# Binding a helical patch on a prophage BRO domain protein

A phenylalanine stands out from a helix of the target, an aromatic ring among mostly charged and polar neighbours. The target is the BRO domain protein of prophage Sa05, from Bacillus, and the binder is a 68-residue minibinder with three helices. Every structure and binding change here is a model's prediction rather than an observation.

Target sequence: MNLSIIKSESFGNVVCDFYQNEKNEIFMTRNKVGQALEYTNPNDAIRFIHKRHSERLDPFSVPCKLNGTDGKLYETLIYNAKGIYEICRWSKQPKADAFYDWVYELLEALRKGDIQITKPKPRKKPVNLIFRQEMDMAKTLASVAGVKEGSAYAVAIERAEQKTGEDFSSYKKLLPVATHETGFLQTF

Starting binder: QQLSPEQQKKLARIYARYMADYPDDEEGSSPAGRIMAQIYSNYNPEEIEEADEDDEEEDIELFEEFLA

Co-folded model of the target and the binder:
Amino acid sequence: MNLSIIKSESFGNVVCDFYQNEKNEIFMTRNKVGQALEYTNPNDAIRFIHKRHSERLDPFSVPCKLNGTDGKLYETLIYNAKGIYEICRWSKQPKADAFYDWVYELLEALRKGDIQITKPKPRKKPVNLIFRQEMDMAKTLASVAGVKEGSAYAVAIERAEQKTGEDFSSYKKLLPVATHETGFLQTF
Amino acid sequence: QQLSPEQQKKLARIYARYMADYPDDEEGSSPAGRIMAQIYSNYNPEEIEEADEDDEEEDIELFEEFLA
Repeated sequence: MNLSIIKSESFGNVVCDFYQNEKNEIFMTRNKVGQALEYTNPNDAIRFIHKRHSERLDPFSVPCKLNGTDGKLYETLIYNAKGIYEICRWSKQPKADAFYDWVYELLEALRKGDIQITKPKPRKKPVNLIFRQEMDMAKTLASVAGVKEGSAYAVAIERAEQKTGEDFSSYKKLLPVATHETGFLQTF
Repeated sequence: QQLSPEQQKKLARIYARYMADYPDDEEGSSPAGRIMAQIYSNYNPEEIEEADEDDEEEDIELFEEFLA
């Protein structure tokens, strides 16, 4: 089964990615359904609902492999519209009715052509996550390549600034200082 | 929060019935799911009685609260 993200929209604080297969069927991952319903334990909460109502939910679900946040492929379960609605019907979460209505209206708008299928925008990662990723990469390169840590971290801070648009210059003051006008160390 | 031995046994029964089949290897296994697997492993099959259908609804509600 070939899946592509055709729409990403936020419900509350959760970015809901909608996938489409070659038959134009639309799906959402179990994890995102659980997050949208504000479960503390998204996958297990939805898996429990599913196991209790398997006669209804098994036909509305498809196992697939999707990339996790770490870039590895994980097996997960995706639900079609009926599966999402059935989960909402059994969920006791306060957001269940609101999420049902939101999904229904979004999918109706897509069907009518009232909203366009968009290319997936790169999800805006939390600023602190991007900063941490750049600093971890710089630390790894410094230890493997023999580059001074101060030089590697200065580059990582600049890359984090480019990716987020945030100003991290106050953190540069914590590095071993080189007084260069370019704003990064020339060490290679 | 500590679970009583009675609550742990109720949760283990529900876990055995609905959740102890092939574990999902999906990213982001929940802390509650890991705790339940550990509790379940502490009971042998004889300690986990097959639940009477009459009481299952209350045990399901407890398990739902645990996962929520």

That phenylalanine is target F48, and binder I14, Y18, M19, I60, F63, E64 and L67 gather around it from the first and third helices. The binder's first loop reaches toward target Y74 and T76, and its second helix begins beside target N41 and D44. Each variant is compared with the parent sequence, the best binder so far.

## The helical face and the adjoining loop

The first variant combines M to L at position 19, E to D at 27, E to H at 61 and E to D at 64, and is a much poorer predicted binder. In the parent, M19 lies against target D44, R47 and F48, E27 hydrogen-bonds to target T69, and E64 forms salt bridges with target R52 and K92. Aspartate keeps the charge but may lack the reach. The model cannot place this variant reliably, and no single edit can be blamed.

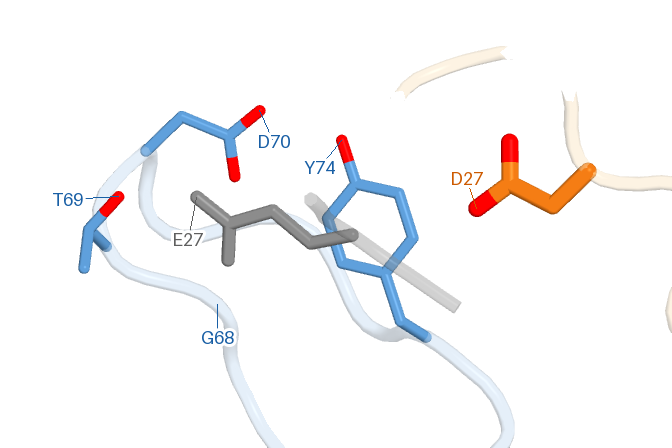
E to D at position 27 on the parent's pose, with the old side chain gray, the new one orange, and target G68, T69, D70 and Y74 blue. Each close-up shows one of several predicted models, with close polar atoms joined by dashes; the text goes by what most predictions agree on, which may be fewer bonds.

Changing M to H at position 19, G to D at 33, L to F at 67 and A to L at 68 gives a predicted loss. Binder H19 only grazes the target, and position 33 loses its backbone hydrogen bond to target D44. Binder F67 leaves the patch formed by target D44, A45 and F48. Binder L68 takes its place, apparently without making up for the other changes.

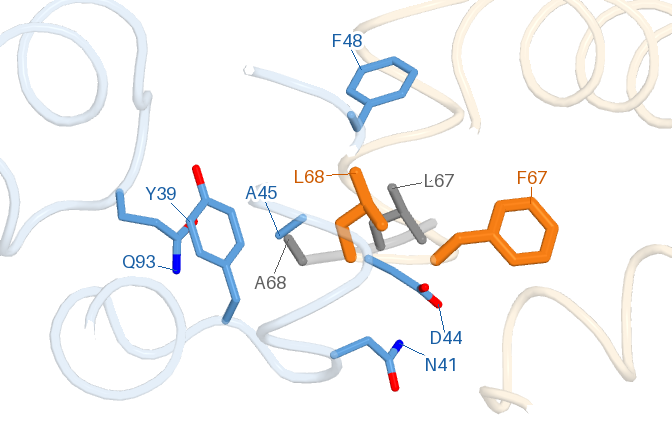
A to L at position 68 and L to F at 67, near target N41, D44, A45 and F48.

Together, D to L at position 24, E to D at 26, F to R at 63 and F to I at 66 are predicted to be very harmful. No dependable complex emerges. Binder F63 had rested against target F48, where a charged arginine is plausibly a poor substitute, but any of the edits could contribute.

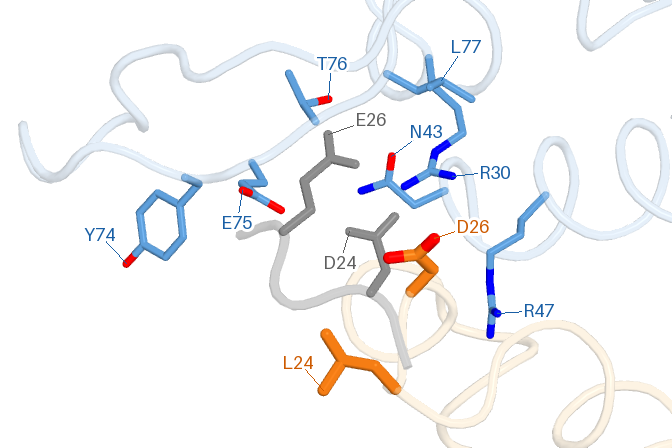
E to D at position 26 and D to L at 24, overlaid on the parent's pose near target R30, R47, E75 and T76.

On its own, E to D at position 26 brings a large predicted loss. The parent's glutamate touches and hydrogen-bonds to target T76, whereas the variant has no clear placement. Removing one methylene may put that bond out of reach, and this edit could by itself account for the previous result.

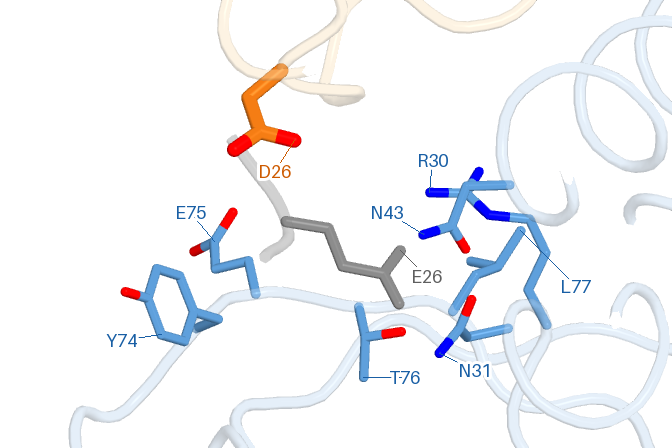
E to D at position 26 on the parent's pose, beside target Y74, E75 and T76.

D to G at position 25 is predicted to be harmless, though it offers no gain and is not kept. The aspartate only brushed target Y74 and E75, and glycine makes no lasting contact. Elsewhere, binder Y22 settles against target R47 while binder D21 loses its salt bridge to target K51.

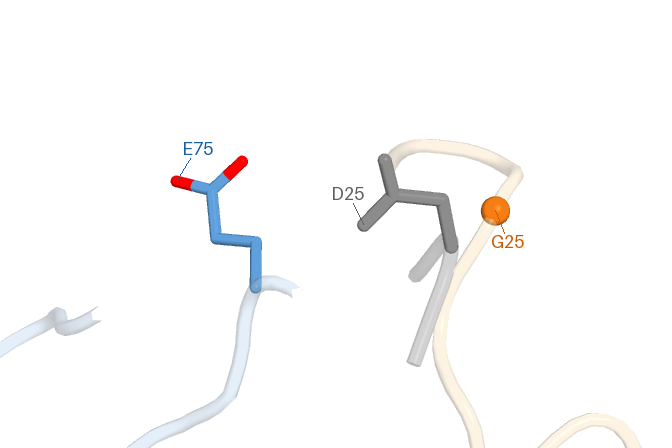
D to G at position 25, near target E75.

With Y to D at position 18, E to T at 26, A to S at 32 and L to S at 67, the design is far less likely to bind, by the model. Binder Y18 had covered target F48, K51 and R52, and binder L67 also met that ring. Small polar replacements would remove much of this hydrophobic cover, although the bound arrangement is too uncertain to confirm it.

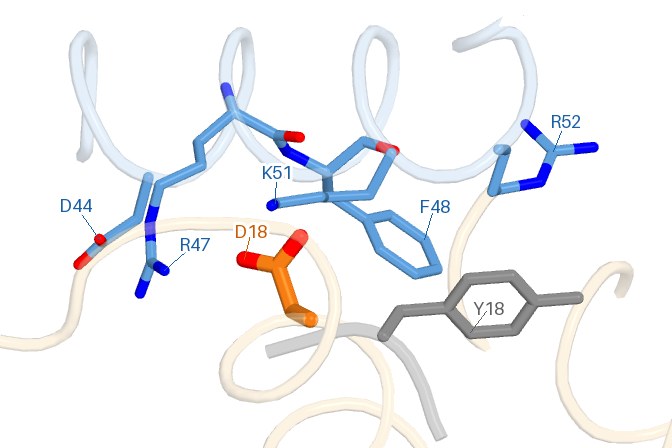
Y to D at position 18 on the parent's pose, facing target F48, K51 and R52.

E to R at position 26 makes a much poorer predicted binder. The model no longer settles on a complex. In place of the glutamate that bonded to target T76, a positive charge may be unwelcome near target R30.

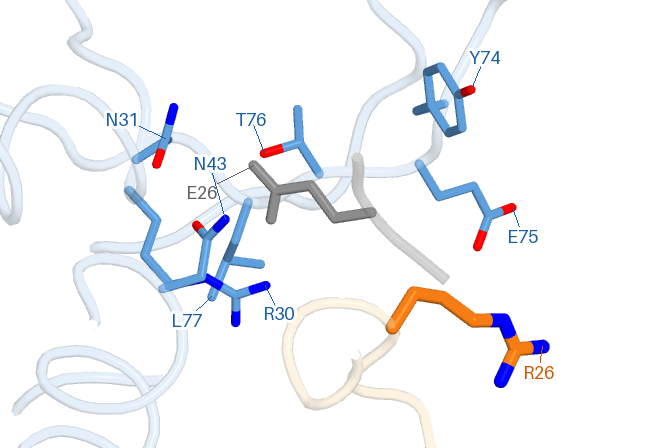
E to R at position 26, superimposed on the parent's pose near target R30, E75 and T76.

D to V at position 24 leaves predicted binding about the same. The aspartate skimmed target R30, R47 and E75, and valine holds no steady contact, so this side chain seems peripheral. The parent sequence stays.

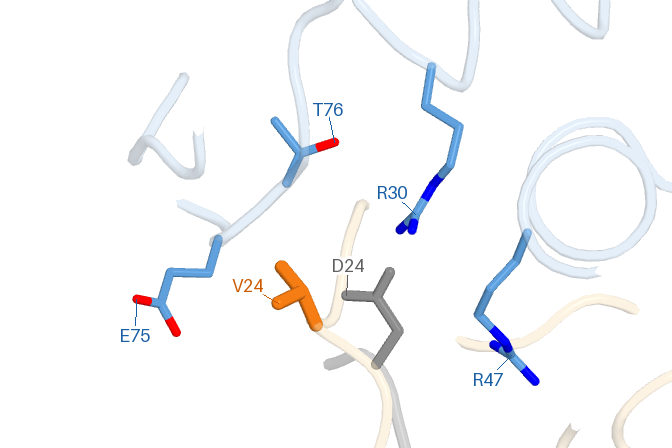
D to V at position 24, with target R30, R47, E75 and T76.

The combination of D to A at position 21, Y to Q at 22, D to E at 25 and E to F at 26 is predicted to be neutral and is not carried forward. Position 21 gives up its salt bridge to target K51, but binder Q22 hydrogen-bonds to that lysine and, through its backbone, to target R47. Binder F26 trades a hydrogen bond for packing against target P63, E75, T76 and L77. New contacts may offset lost ones, so glutamate is not indispensable at position 26.

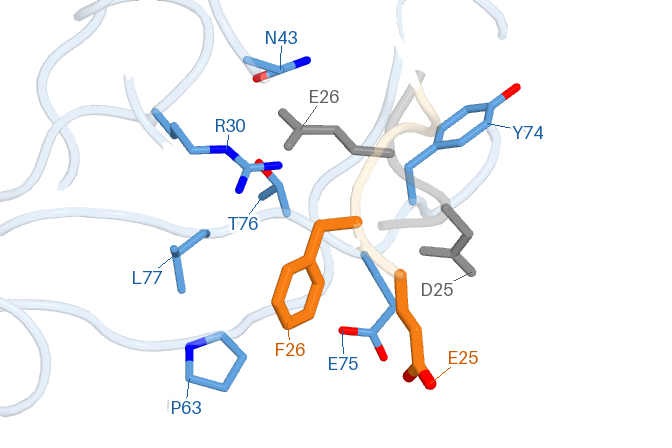
E to F at position 26 and D to E at 25, near target P63, E75, T76 and L77.

## The polar rim, from target N41 to K51

A poorer predicted binder results from D to G at position 24, A to P at 32, A to G at 37 and F to L at 66. Binder P32 still touches target N41, but the backbone hydrogen bonds from positions 32 and 33 to target N41 and D44 disappear. Proline lacks an amide hydrogen and glycine tends to loosen helices, so the second helix may be disturbed.

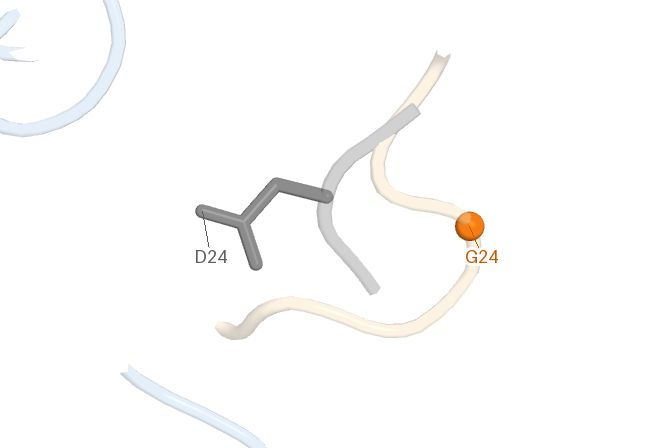
D to G at position 24, with the old binder laid onto the new pose and no target residue close enough to draw.

D to L at position 21 is predicted to be very harmful. Leucine cannot make the parent's salt bridge to target K51, and the model finds no convincing fit. Earlier variants lose that bridge without penalty, however, so its absence is an incomplete explanation.

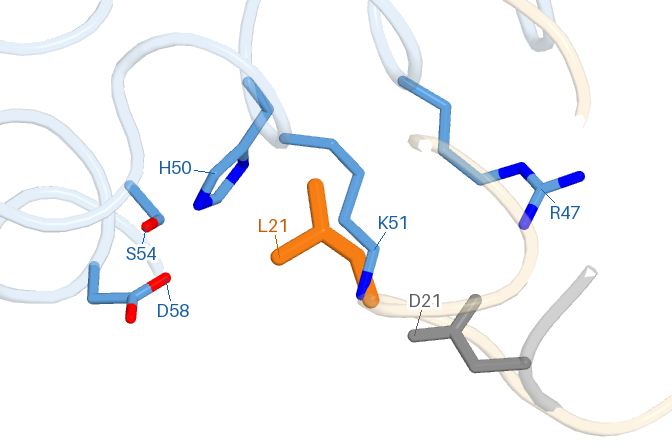
D to L at position 21 on the parent's pose, near target R47, H50 and K51.

D to T at position 21 also produces a large predicted loss. Threonine is polar but offers target K51 no charge, and the complex is again unresolved. Since alanine is tolerated here alongside other loop edits, the shape of the loop may matter as much as the charge.

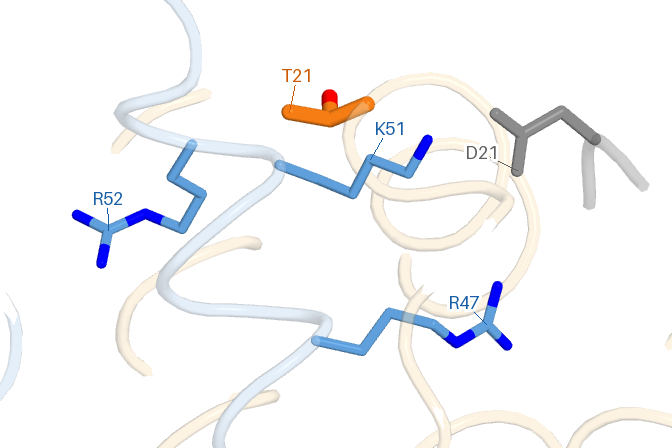
D to T at position 21 on the parent's pose, beside target R47, K51 and R52.

After F to M at position 66, the model rates binding as far less likely. Binder F66 makes only glancing contact with target N41, and the variant cannot be placed reliably, so the contacts do not explain this. The ring might support the binder's own fold.

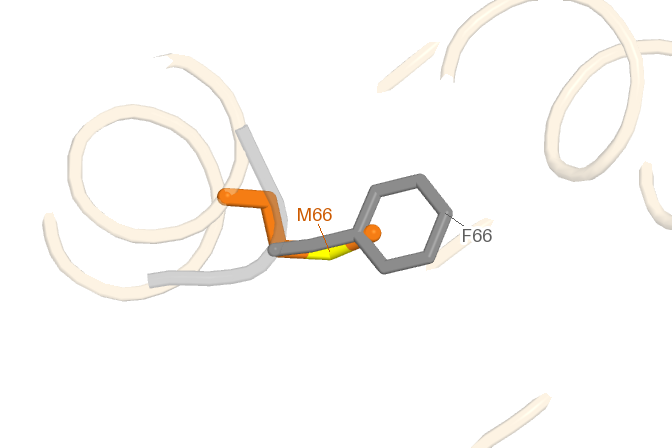
F to M at position 66 on the parent's pose, with no target residue near enough to show.

M to H at position 19, D to I at 24, G to V at 28 and L to T at 67 are jointly predicted to be harmful. Binder H19 and T67 both lose touch with target F48, the threonine lying instead by target T40, N41 and A45. Hydrogen bonds to target D44 and the bridge from binder E64 to target R52 also go. A new salt bridge from binder E26 to target R47 seems insufficient compensation.

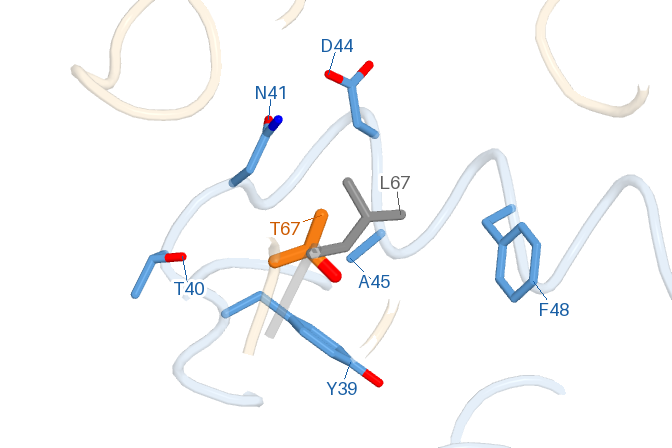
L to T at position 67, among target T40, N41, A45 and F48.

## Around target D44 and the neighbouring helical face

A to V at position 32 is predicted to be helpful. Alanine met only target N41, while valine lies against both N41 and D44 of the target, and its backbone hydrogen bond moves to the latter. The extra methyl groups probably improve the fit, even though binder G33 and L67 lose backbone hydrogen bonds and binder Y18 leaves target K51. This variant becomes the parent sequence.

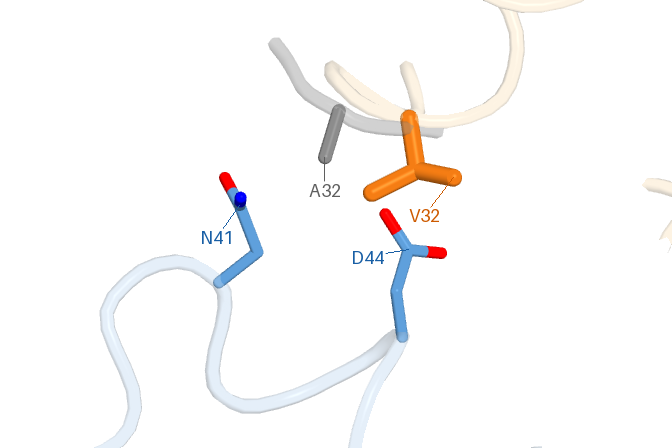
A to V at position 32, beside target N41 and D44.

On this background, M to L at position 19, E to R at 26, E to M at 57 and E to D at 64 give a large predicted loss. In the parent, E57 pairs with target R52 and E64 with target K92, while M19 sits on the target helix. The edits remove one of those acids and shorten the other, and no trustworthy complex remains. Arginine at position 26 was unfavourable alone, although the glutamate it replaces now scarcely reaches the target.

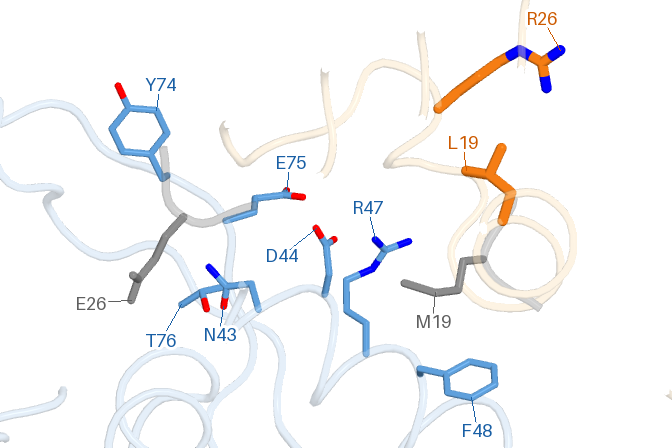
M to L at position 19 and E to R at 26 on the parent's pose, near target D44, R47, F48 and Y74.

L to Y at position 3, A to S at 20, S to P at 29 and G to M at 33 yield a better predicted binder. Of these positions, only 33 makes steady contact: methionine rests against target D44, which glycine hardly reached, while binder V32 withdraws from it. Binder Y18 regains target K51, and binder E61 forms a salt bridge with target K92. Methionine may add packing and steady the helix, and proline may stiffen the loop, but their effects are not separated. All four edits enter the parent sequence.

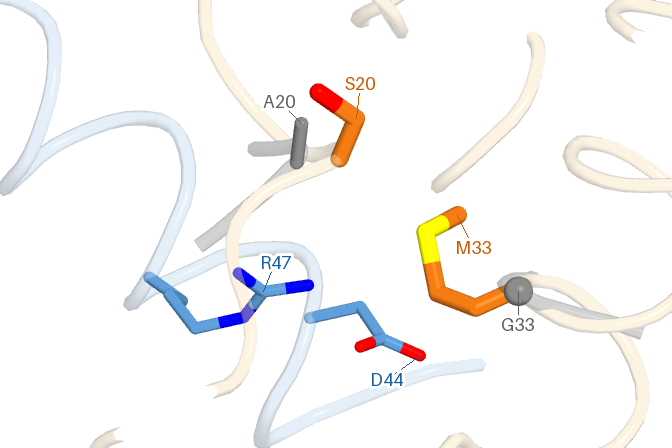
G to M at position 33 and A to S at 20, with target D44 and R47.

Combining Y to F at position 18, D to K at 21, E to D at 26 and L to E at 67 is predicted to be very harmful. The model gives no reliable arrangement, so explanations rest on the parent's. There, glutamate at position 67 would put a negative charge against target D44 and F48, where leucine had packed, and lysine at 21 would approach the positive target R47. The edits are dropped.

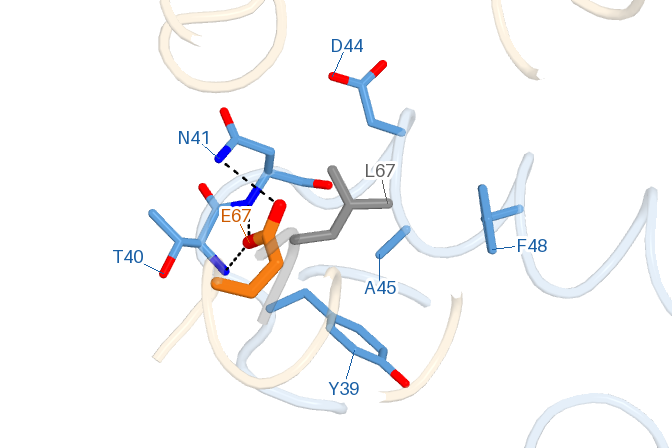
L to E at position 67, near target N41, D44, A45 and F48.

## The interface as a whole

The best design carries A to V at position 32, together with L to Y at 3, A to S at 20, S to P at 29 and G to M at 33. It is a far better predicted binder than the starting design, and its interface is modelled with confidence.

Final binder: QQYSPEQQKKLARIYARYMSDYPDDEEGPSPVMRIMAQIYSNYNPEEIEEADEDDEEEDIELFEEFLA

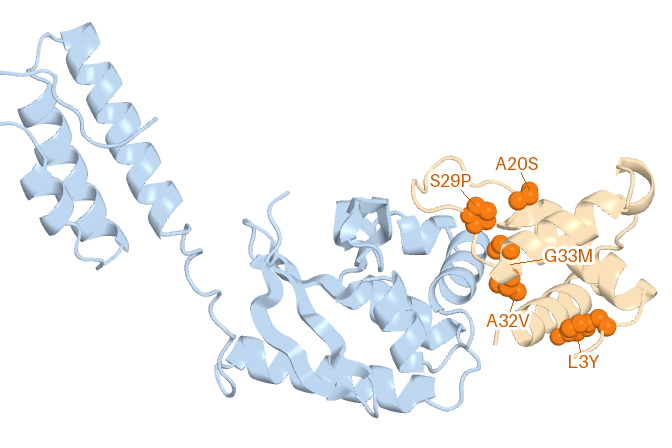
The final complex, with the target pale blue, the binder pale orange and the side chains that differ from the start as orange spheres.

The predictions favour a largely hydrophobic cradle for target F48, built from aliphatic side chains at binder positions 14, 60 and 67, methionine at 19, and aromatic rings at 18 and 63. Beside it, they favour glutamates at 61 and 64 facing target K92, with the one at 64 also reaching target R52. These preferences rest on modelled contacts and combined edits. The clearest single gain is valine at position 32 by target N41, and methionine at 33 against target D44 belongs to a favourable set. At the edges, binder Y22, S30 and the backbone of A68 supply hydrogen bonds to target R47, D44 and T40, respectively.

The model disfavours combinations that put polar or charged side chains in place of the hydrophobic ones around target F48. In the starting design, it also penalizes lone changes to leucine or threonine at position 21, aspartate or arginine at 26, and methionine at 66. Positions 24 and 25 each tolerate a substitution, but position 66 shows that light contact with the target does not always make a residue safe to change.